Student: The target is a bacterial nucleoside 2-deoxyribosyltransferase, with this sequence: MKVYIISAKKRKTKTHDNIISFVQRLSHEAIFKLIDSQKKTKGSDDYDLVIADIEQASTALGCAIVMAANERKPVLCIYDEKLKNRADMLMPSQEKYLRYIAIKAYNAKNLEEIIKYFIEEKDEQMRDRFNFFVSSDISNYLNWVTFSRQQSRADFIRGLVRDQLKQDNQYKSYLNNKNNKK

The minibinder starts as: MRDYGDMSEEERREFRRALLRRHERLDRRVRASAGSGDAEEREDLINQRFAPALALFVTGEYTIEEFIRAISS

Co-folded model of the target and the binder:
Amino acid sequence: MKVYIISAKKRKTKTHDNIISFVQRLSHEAIFKLIDSQKKTKGSDDYDLVIADIEQASTALGCAIVMAANERKPVLCIYDEKLKNRADMLMPSQEKYLRYIAIKAYNAKNLEEIIKYFIEEKDEQMRDRFNFFVSSDISNYLNWVTFSRQQSRADFIRGLVRDQLKQDNQYKSYLNNKNNKK
Amino acid sequence: MRDYGDMSEEERREFRRALLRRHERLDRRVRASAGSGDAEEREDLINQRFAPALALFVTGEYTIEEFIRAISS
């Protein structure tokens, strides 16, 4: 996954370096940008997810956040919890845009967990999309089982595939050969 | 941090009103700080104003245009 890390600050901070390194340790591509130093870029559509440092305000930062959300790309907005008056007003939401934008206060202990949770949740929900038709018997079963388990059809299907993925030794062997270690 | 998603509709409306009042108060202070000579205080007020405006957009109270206006003035 390509993770876009943006800030309206004038220069990259140690926190930005820590975020970049952590995203890379999760095996994702990290691209960092100081949004106000950028003129225009054709590459803004190439990312899958945004981490926005909102500690410094700018119109360009605000535009980048809403444009990403309008394109249904996840945006994690973060700020240091020590910044007064910001922490007590910001909440996650369940509205249309709220599914794409989370606003979180961080400290040194929880920054990596906030990022990991957000990336993993969105990786499961917004990875690749495909559509297929199902027969009426499959549709009826999906309706019955998802009602019985109080979960979405998508979550049920993902769970089945994930279970198969975990037990498929041929796939594990394929991954080991592909990694071509050492 | 309060979880907006767990609020009732009446609680959500009151939360949005509180955000509007907070943004207006910060916005008045930003306008009053014009020409004051304390650029660090002014910048801090502008930075504080950003989060309420963003939350108003995220909760649906602001359109994109209202949000951009709220962080630019």
């Amino acid at each position: 996954m390509k993770v876009y890390i943006i800030s309206a600050k004038k220069r990259k901070t140690k926190t930005h370096d820590n975020i970049i390194s952590f995203v890379q340790r999760l095996s994702h591509e990290a691209i960092f940008k100081l949004i106000d130093s950028q003129k225009k870029t054709k590459g803004s559509d190439d990312y899958d997810l945004v981490i926005a440092d909102i500690e410094q305000a700018s119109t360009a930062l605000g535009c980048a956040i809403v444009m990403a959300a309008n394109e249904r790309k996840p945006v994690l907005c973060i700020y240091d919890e020590k910044l007064k008056n910001r922490a007590d007003m910001l909440m996650p939401s369940q509205e249309k845009y709220l599914r794409y934008i989370a606003i979180k206060a961080y400290n040194a202990k929880n920054l990596e967990e906030i990022i990991k949770y957000f990336i993993e949740e969105k990786d499961e929900q917004m990875r690749d999309r495909f559509n297929f038709f199902v027969s009426s018997d499959i549709s009826n079963y999906l309706n019955w089982v998802t009602f019985s388990r109080q979960q979405s059809r998508a979550d049920f299907i993902r769970g089945l595939v994930r279970d198969q993925l975990k037990q498929d030794n041929q796939y594990k062997s394929y991954l080991n050969n592909k990694n071509n270690k050492k | 941090m309060r979880d907006y998603g767990d609020m009732s509709e009446e609680e959500r409306r009151e939360f949005r009103r509180a955000l509007l009042r907070r943004h207006e108060r910060l916005d008045r202070r930003v306008r009053a700080s014009a020409g004051s000579g304390d650029a660090e205080e002014r910048e801090d007020l502008i930075n504080q104003r950003f989060a309420p405006a963003l939350a108003l957009f995220v909760t649906g109270e602001y359109t994109i245009e209202e949000f951009i206006r709220a962080i630019s003035s």

All structures and binding effects here are computed, not measured.

The first step puts phenylalanine in place of the binder's Leu19, which touches target Met89, and arginine in place of Phe50, which lies against target Ile54, Ala57, Leu61 and Gly62. What happens?

Tutor: The variant ranks worse and cannot be placed reliably on the target. A charge probably suits Phe50's nonpolar surroundings badly, though either mutation could be responsible.

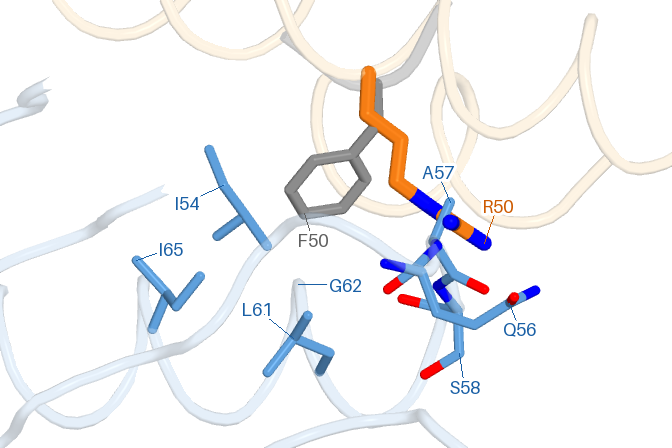
Arginine in place of Phe50 (old side chain gray, new orange), overlaid on the parent's pose near target Ile54, Ala57 and Leu61 (blue). Each close-up shows one of several predicted models, with close polar atoms joined by dashes; a bond that most other predictions lack is treated as absent in the text.

Student: What about aspartate in place of Thr63, a binder loop residue with no steady target contact?

Tutor: Predicted affinity rises sharply, and this becomes the parent sequence. Asp63 makes no steady contact either, although binder Gln48 now meets target Asn85. The contacts hardly explain the gain; aspartate might stabilize the start of the third helix.

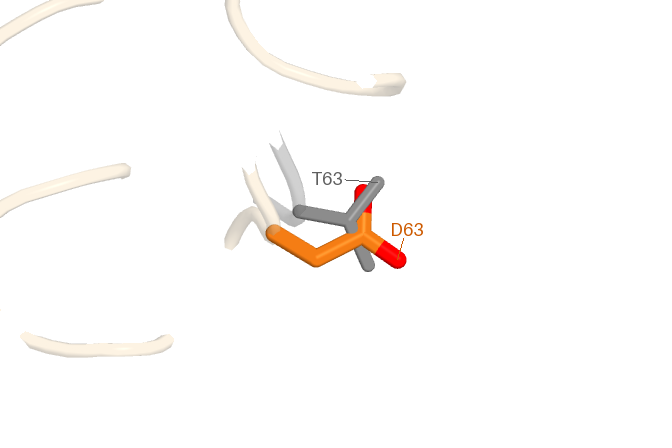
Aspartate in place of Thr63, with no target residue close enough to draw.

Student: The binder's Phe57 rests against target Val66 and Ile101, and Phe67 against Gly62 and Val66. Suppose they become lysine and histidine, respectively?

Tutor: The modelled interaction gets much weaker, with no dependable binding arrangement. Both rings cover a hydrophobic patch around Val66, which polar replacements probably serve poorly.

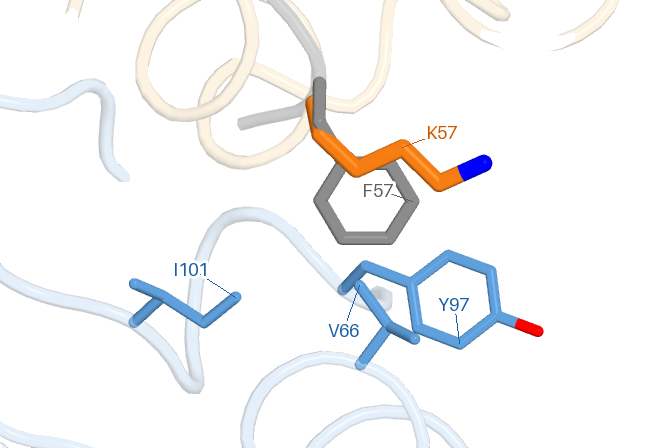
Lysine in place of Phe57, overlaid on the parent's pose near target Val66 and Ile101.

Student: And tryptophan in place of Asp3, in the binder's opening loop, which only grazes target Met91?

Tutor: That is a poorer predicted binder. Trp3 merely brushes target Pro92, so the large ring apparently finds nowhere to bury itself.

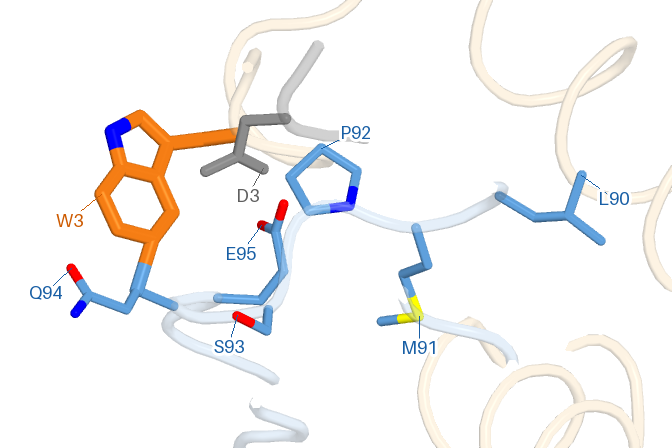
Tryptophan in place of Asp3, near target Met91 and Pro92.

Student: Next comes phenylalanine in place of Ala51, on the binder's second helix with no steady contact, and threonine in place of Ser72, which hydrogen-bonds to target Thr59.

Tutor: The modelled interface improves greatly, and both mutations carry forward. Phe51 reaches target Ile54 and Tyr79, while Thr72 keeps the bond to Thr59. Binder Gln48 switches from target Asn85 to Arg86, and binder Asp44 forms a salt bridge with that arginine, though Asn47 loses a backbone hydrogen bond to it. Filling empty hydrophobic space is a plausible reason, but this step cannot divide the credit.

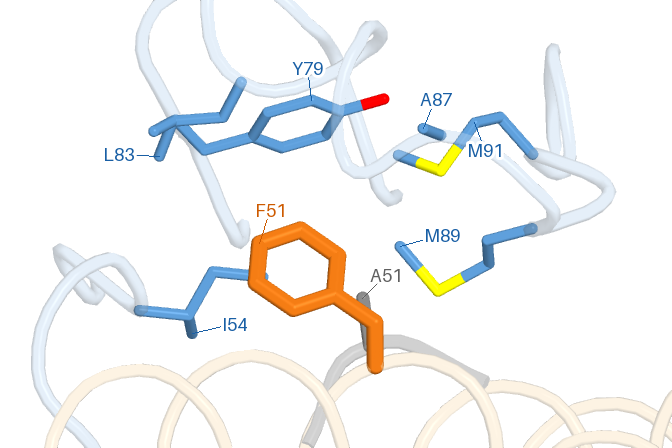
Phenylalanine in place of Ala51, near target Ile54 and Tyr79.

Student: What if proline takes the place of that Phe51, and phenylalanine replaces binder Val58, which touches target Leu98 and Ile101?

Tutor: Predicted affinity falls steeply, and the binder's placement becomes uncertain. Proline removes the ring and may distort the helix, while Phe58 may crowd its neighbors.

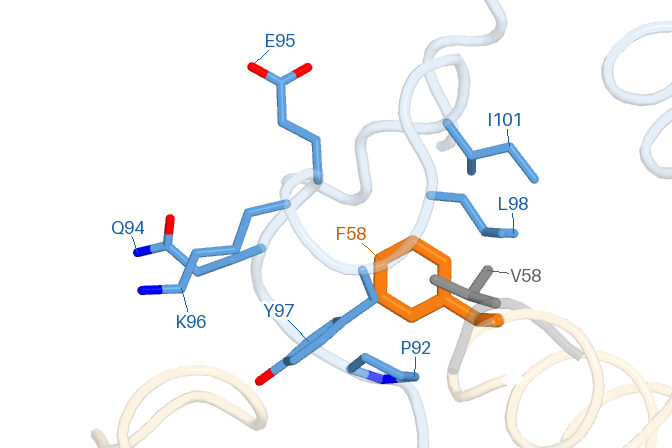
Phenylalanine in place of Val58, near target Leu98 and Ile101.

Student: Binder Asn47 lies against target Gln56, hydrogen-bonding to it and to the backbone of Ala57. How does phenylalanine fare there?

Tutor: It ranks far worse. Phe47 touches target Glu55, Leu83 and Arg86 but cannot make those bonds, and binder Glu43 also loses its bond to Gln56. This loop seems to need a polar partner more than extra bulk.

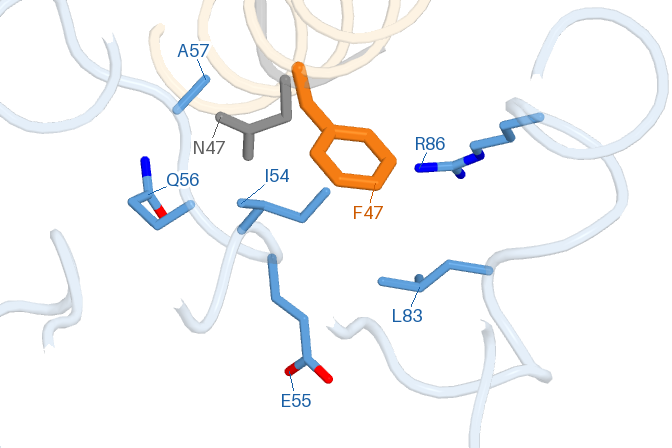
Phenylalanine in place of Asn47, near target Glu55, Gln56, Ala57 and Arg86.

Student: Now take glutamate in place of binder Arg22, which touches target Met89, with glutamine in place of Phe67, over target Gly62 and Val66.

Tutor: The modelled interface deteriorates badly, leaving no trustworthy pose. Glutamate could be repelled by target Asp88, and glutamine gives up hydrophobic cover. Either might suffice.

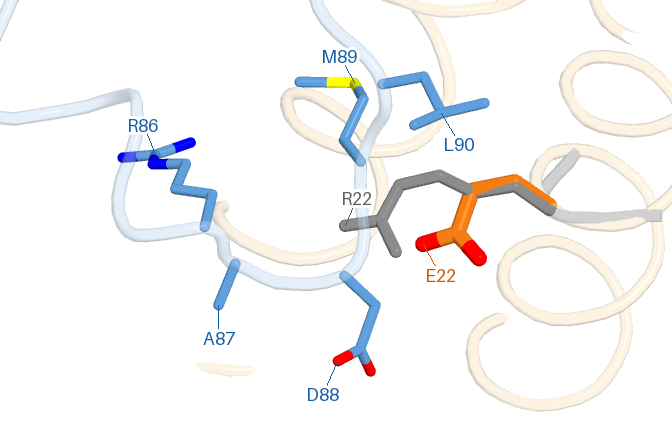
Glutamate in place of Arg22, overlaid on the parent's pose near target Asp88 and Met89.

Student: How about proline in place of Phe15, on the binder's first helix against target Leu90, and valine in place of Phe51, against target Ile54 and Tyr79?

Tutor: The modelled interaction weakens. Pro15 has no steady contact, and Val51 touches target Arg86 and Ala87 instead of the ring's partners. Binder Asp44 and Gln48 also let go of Arg86. Lost hydrophobic contact and a disturbed helix are both possible causes.

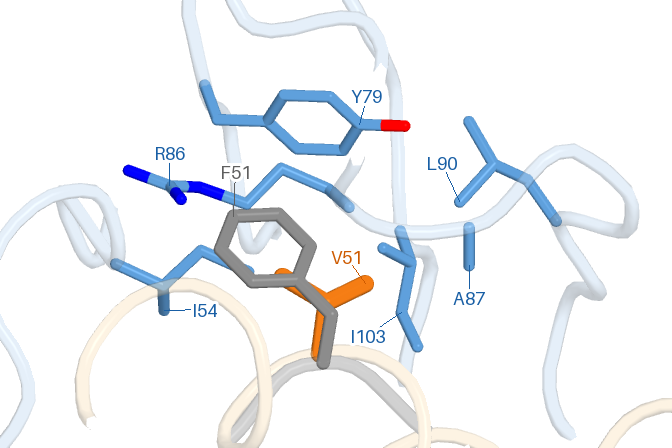
Valine in place of Phe51, with the parent overlaid on the new pose, near target Ile54, Tyr79, Arg86 and Ala87.

Student: The binder's Leu54 nestles against target Cys77 and Ile103. What does valine do in its place?

Tutor: It makes a much poorer predicted binder, with no reliable fit to the target. Valine is still hydrophobic, but it is shorter and less comfortable in a helix, so shape probably matters here.

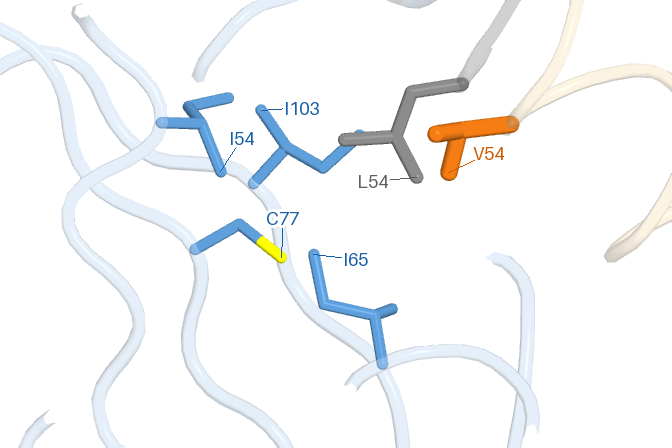
Valine in place of Leu54, near target Cys77 and Ile103.

Student: Consider asparagine in place of binder Asp44, the salt-bridge partner of target Arg86, plus methionine in place of Phe67, on target Gly62 and Val66.

Tutor: Predicted affinity drops a long way. Asn44 only skims Arg86, binder Gln48 loses it too, and Met67 keeps Val66 but not Gly62. A flat ring may cover the surface at glycine better, but the lost charge could also explain the drop.

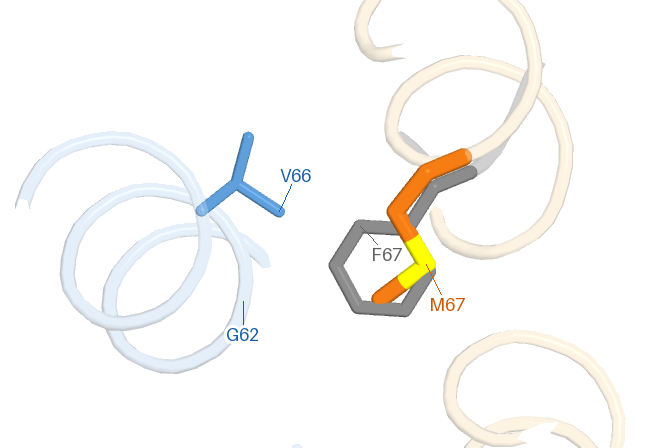
Methionine in place of Phe67, near target Gly62 and Val66.

Student: And methionine alone in place of Phe51, beside target Ile54 and Tyr79?

Tutor: The ranking is far worse. Met51 keeps both partners and adds target Met89, so the contacts don't explain it. This isolates the value of phenylalanine, whose rigid ring perhaps fits better than a flexible chain.

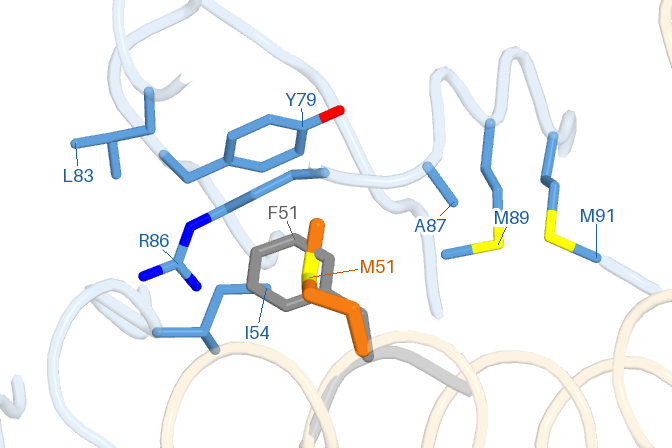
Methionine in place of Phe51, near target Ile54, Tyr79 and Met89.

Student: What about asparagine in place of Phe57, over target Val66 and Ile101?

Tutor: The modelled interaction becomes far weaker, and where the binder sits is unclear. This mutation alone is enough, suggesting that those nonpolar residues need a large hydrophobic face.

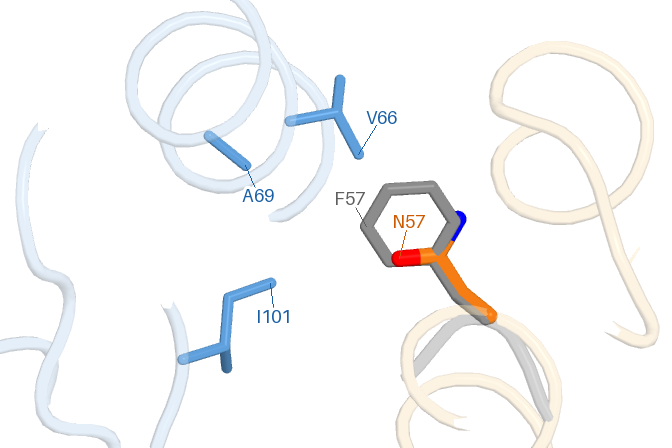
Asparagine in place of Phe57, overlaid on the parent's pose near target Val66 and Ile101.

Student: Suppose tyrosine replaces that same Phe57, while aspartate replaces Ile64, which touches target Val66 from the binder's third helix?

Tutor: That is a better predicted binder, and it becomes the parent sequence. Tyr57 keeps Val66 and Ile101 and adds target Arg99. Asp64 still touches Val66, hydrogen-bonds to target Asn70 and forms a salt bridge with Arg99. The pair seems to preserve the aromatic cover while matching the patch's polar rim, though neither mutation is isolated.

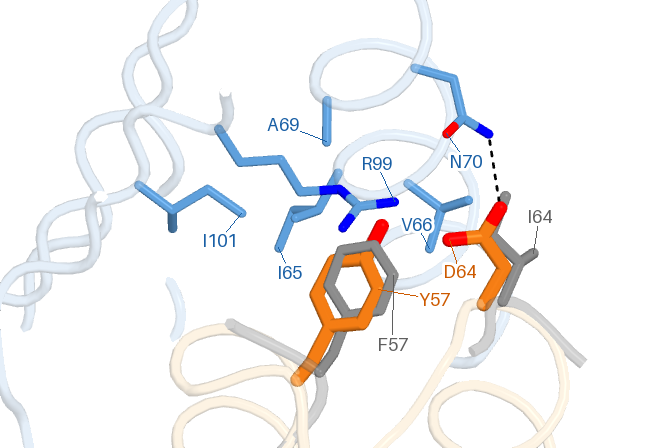
Tyrosine in place of Phe57 and aspartate in place of Ile64, near target Val66, Asn70, Arg99 and Ile101.

Student: Next is histidine in place of binder Met1, currently without a steady contact, and leucine in place of Asn47, bonded to target Gln56 and Ala57.

Tutor: The modelled interface deteriorates. His1 stays unengaged, while Leu47 touches target Glu55 and Gln56 without hydrogen bonds. Binder Glu43 and Arg22 lose their bonds too. As with phenylalanine, removing Asn47's amide is the likely cause.

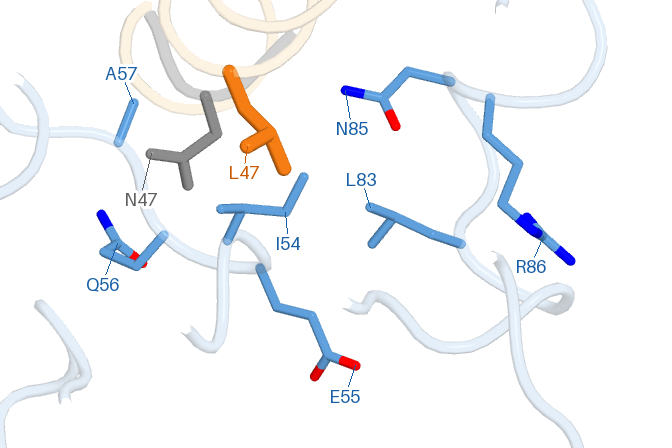
Leucine in place of Asn47, near target Glu55, Gln56 and Ala57.

Student: Binder Arg22 now bonds to the backbone of target Asn85, and binder Leu54 touches target Ile54, Cys77 and Ile103. What if they become proline and phenylalanine, respectively?

Tutor: Predicted affinity falls heavily. Pro22 has no steady contact. Phe54 reaches target Ile65, Cys77, Ile101 and Ile103, but the binder shifts and Asp64 loses its salt bridge. The ring may be too big, or proline may disrupt the first helix.

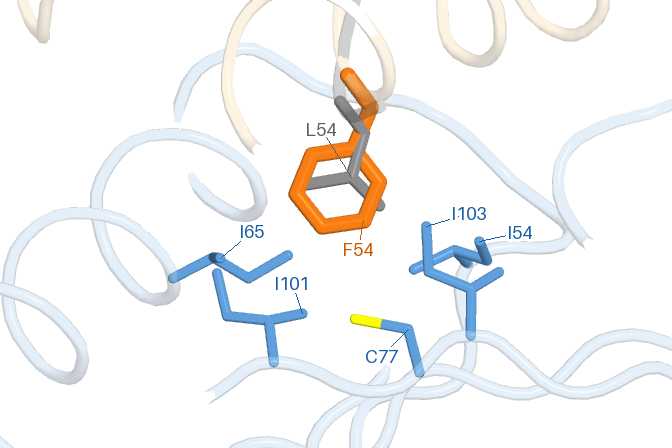
Phenylalanine in place of Leu54, near target Ile65, Cys77, Ile101 and Ile103.

Student: How about valine in place of binder Phe15, against target Leu90 and Pro92, with threonine in place of Glu43, bonded to target Gln56?

Tutor: It ranks about the same, so the parent sequence stays. Val15 just brushes Leu90, and Thr43 has no steady contact. Asn47's bond to Gln56 and Asp64's salt bridge also disappear, while binder Arg22 bonds to target Arg86's backbone. The lost contacts may be dispensable, or offset by new ones.

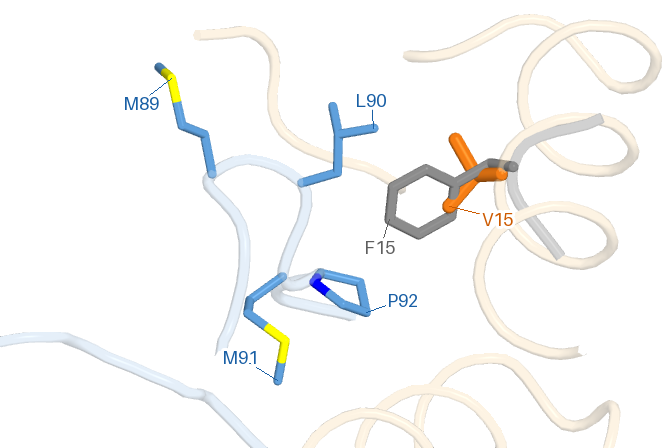
Valine in place of Phe15, near target Leu90 and Pro92.

Student: And histidine in place of Phe51, against target Ile54, Tyr79 and Arg86, with leucine in place of binder Ile71, which grazes target Ser58, Thr59 and Gly62?

Tutor: The modelled interaction gets weaker. His51 bonds to the backbone of target Ile54 and touches Ile54, Tyr79, Met89 and Met91. Leu71 grazes the same residues as before, but Thr72 loses its bond to Thr59. A polar ring may suit this hydrophobic site less well, though Leu71 could contribute.

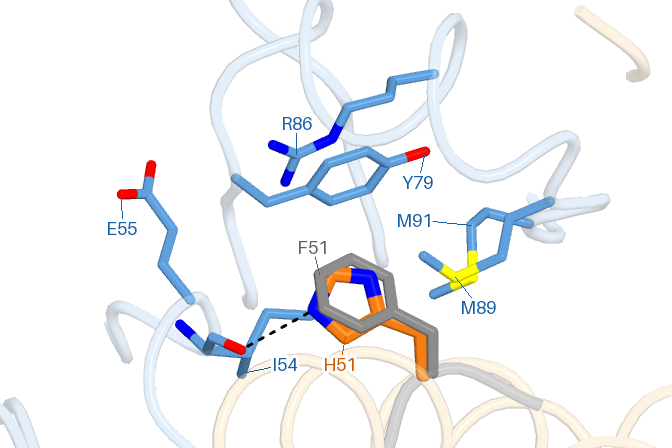
Histidine in place of Phe51, near target Ile54, Tyr79, Met89 and Met91.

Student: Which design is best overall?

Tutor: The one carrying Phe51, Tyr57, Asp63, Asp64 and Thr72. It ranks far better than the start and has a confidently predicted interface: MRDYGDMSEEERREFRRALLRRHERLDRRVRASAGSGDAEEREDLINQRFFPALALYVTGEYDDEEFIRAITS

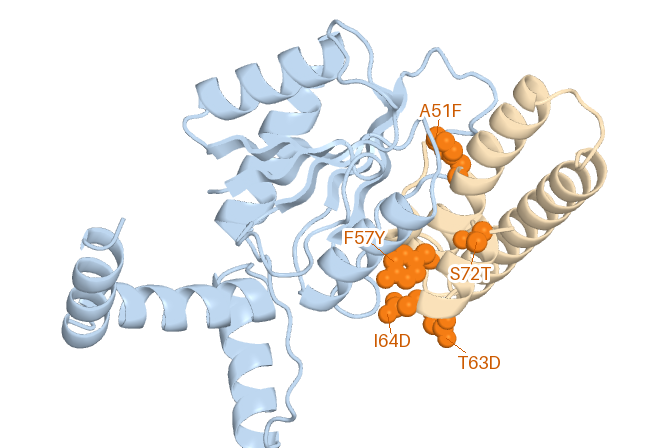
The final complex, with the target pale blue, the binder pale orange and side chains that differ from the start as orange spheres.

Student: So what does this target want from a binder?

Tutor: The predictions favor a well-fitted hydrophobic face on the second helix: Phe51 against target Ile54 and Tyr79, Leu54 against Cys77 and Ile103, and an aromatic ring at 57 over Val66 and Ile101. Phe50, Val58 and Phe67 look worth keeping, although they change only alongside other residues.

Around that face, they favor Asn47 bonding to the target's Gln56–Ala57 loop, and aspartate at 63 despite its lack of contact. Asp64 near target Asn70 and Arg99, and Thr72 near Thr59, each come as half of a favorable pair. Phe15 and Glu43 appear more negotiable.

They disfavor replacing the central rings with polar or flexible side chains, shortening Leu54, making position 47 hydrophobic and, less certainly, putting proline into helices. Extra contacts alone do not ensure stronger predicted binding.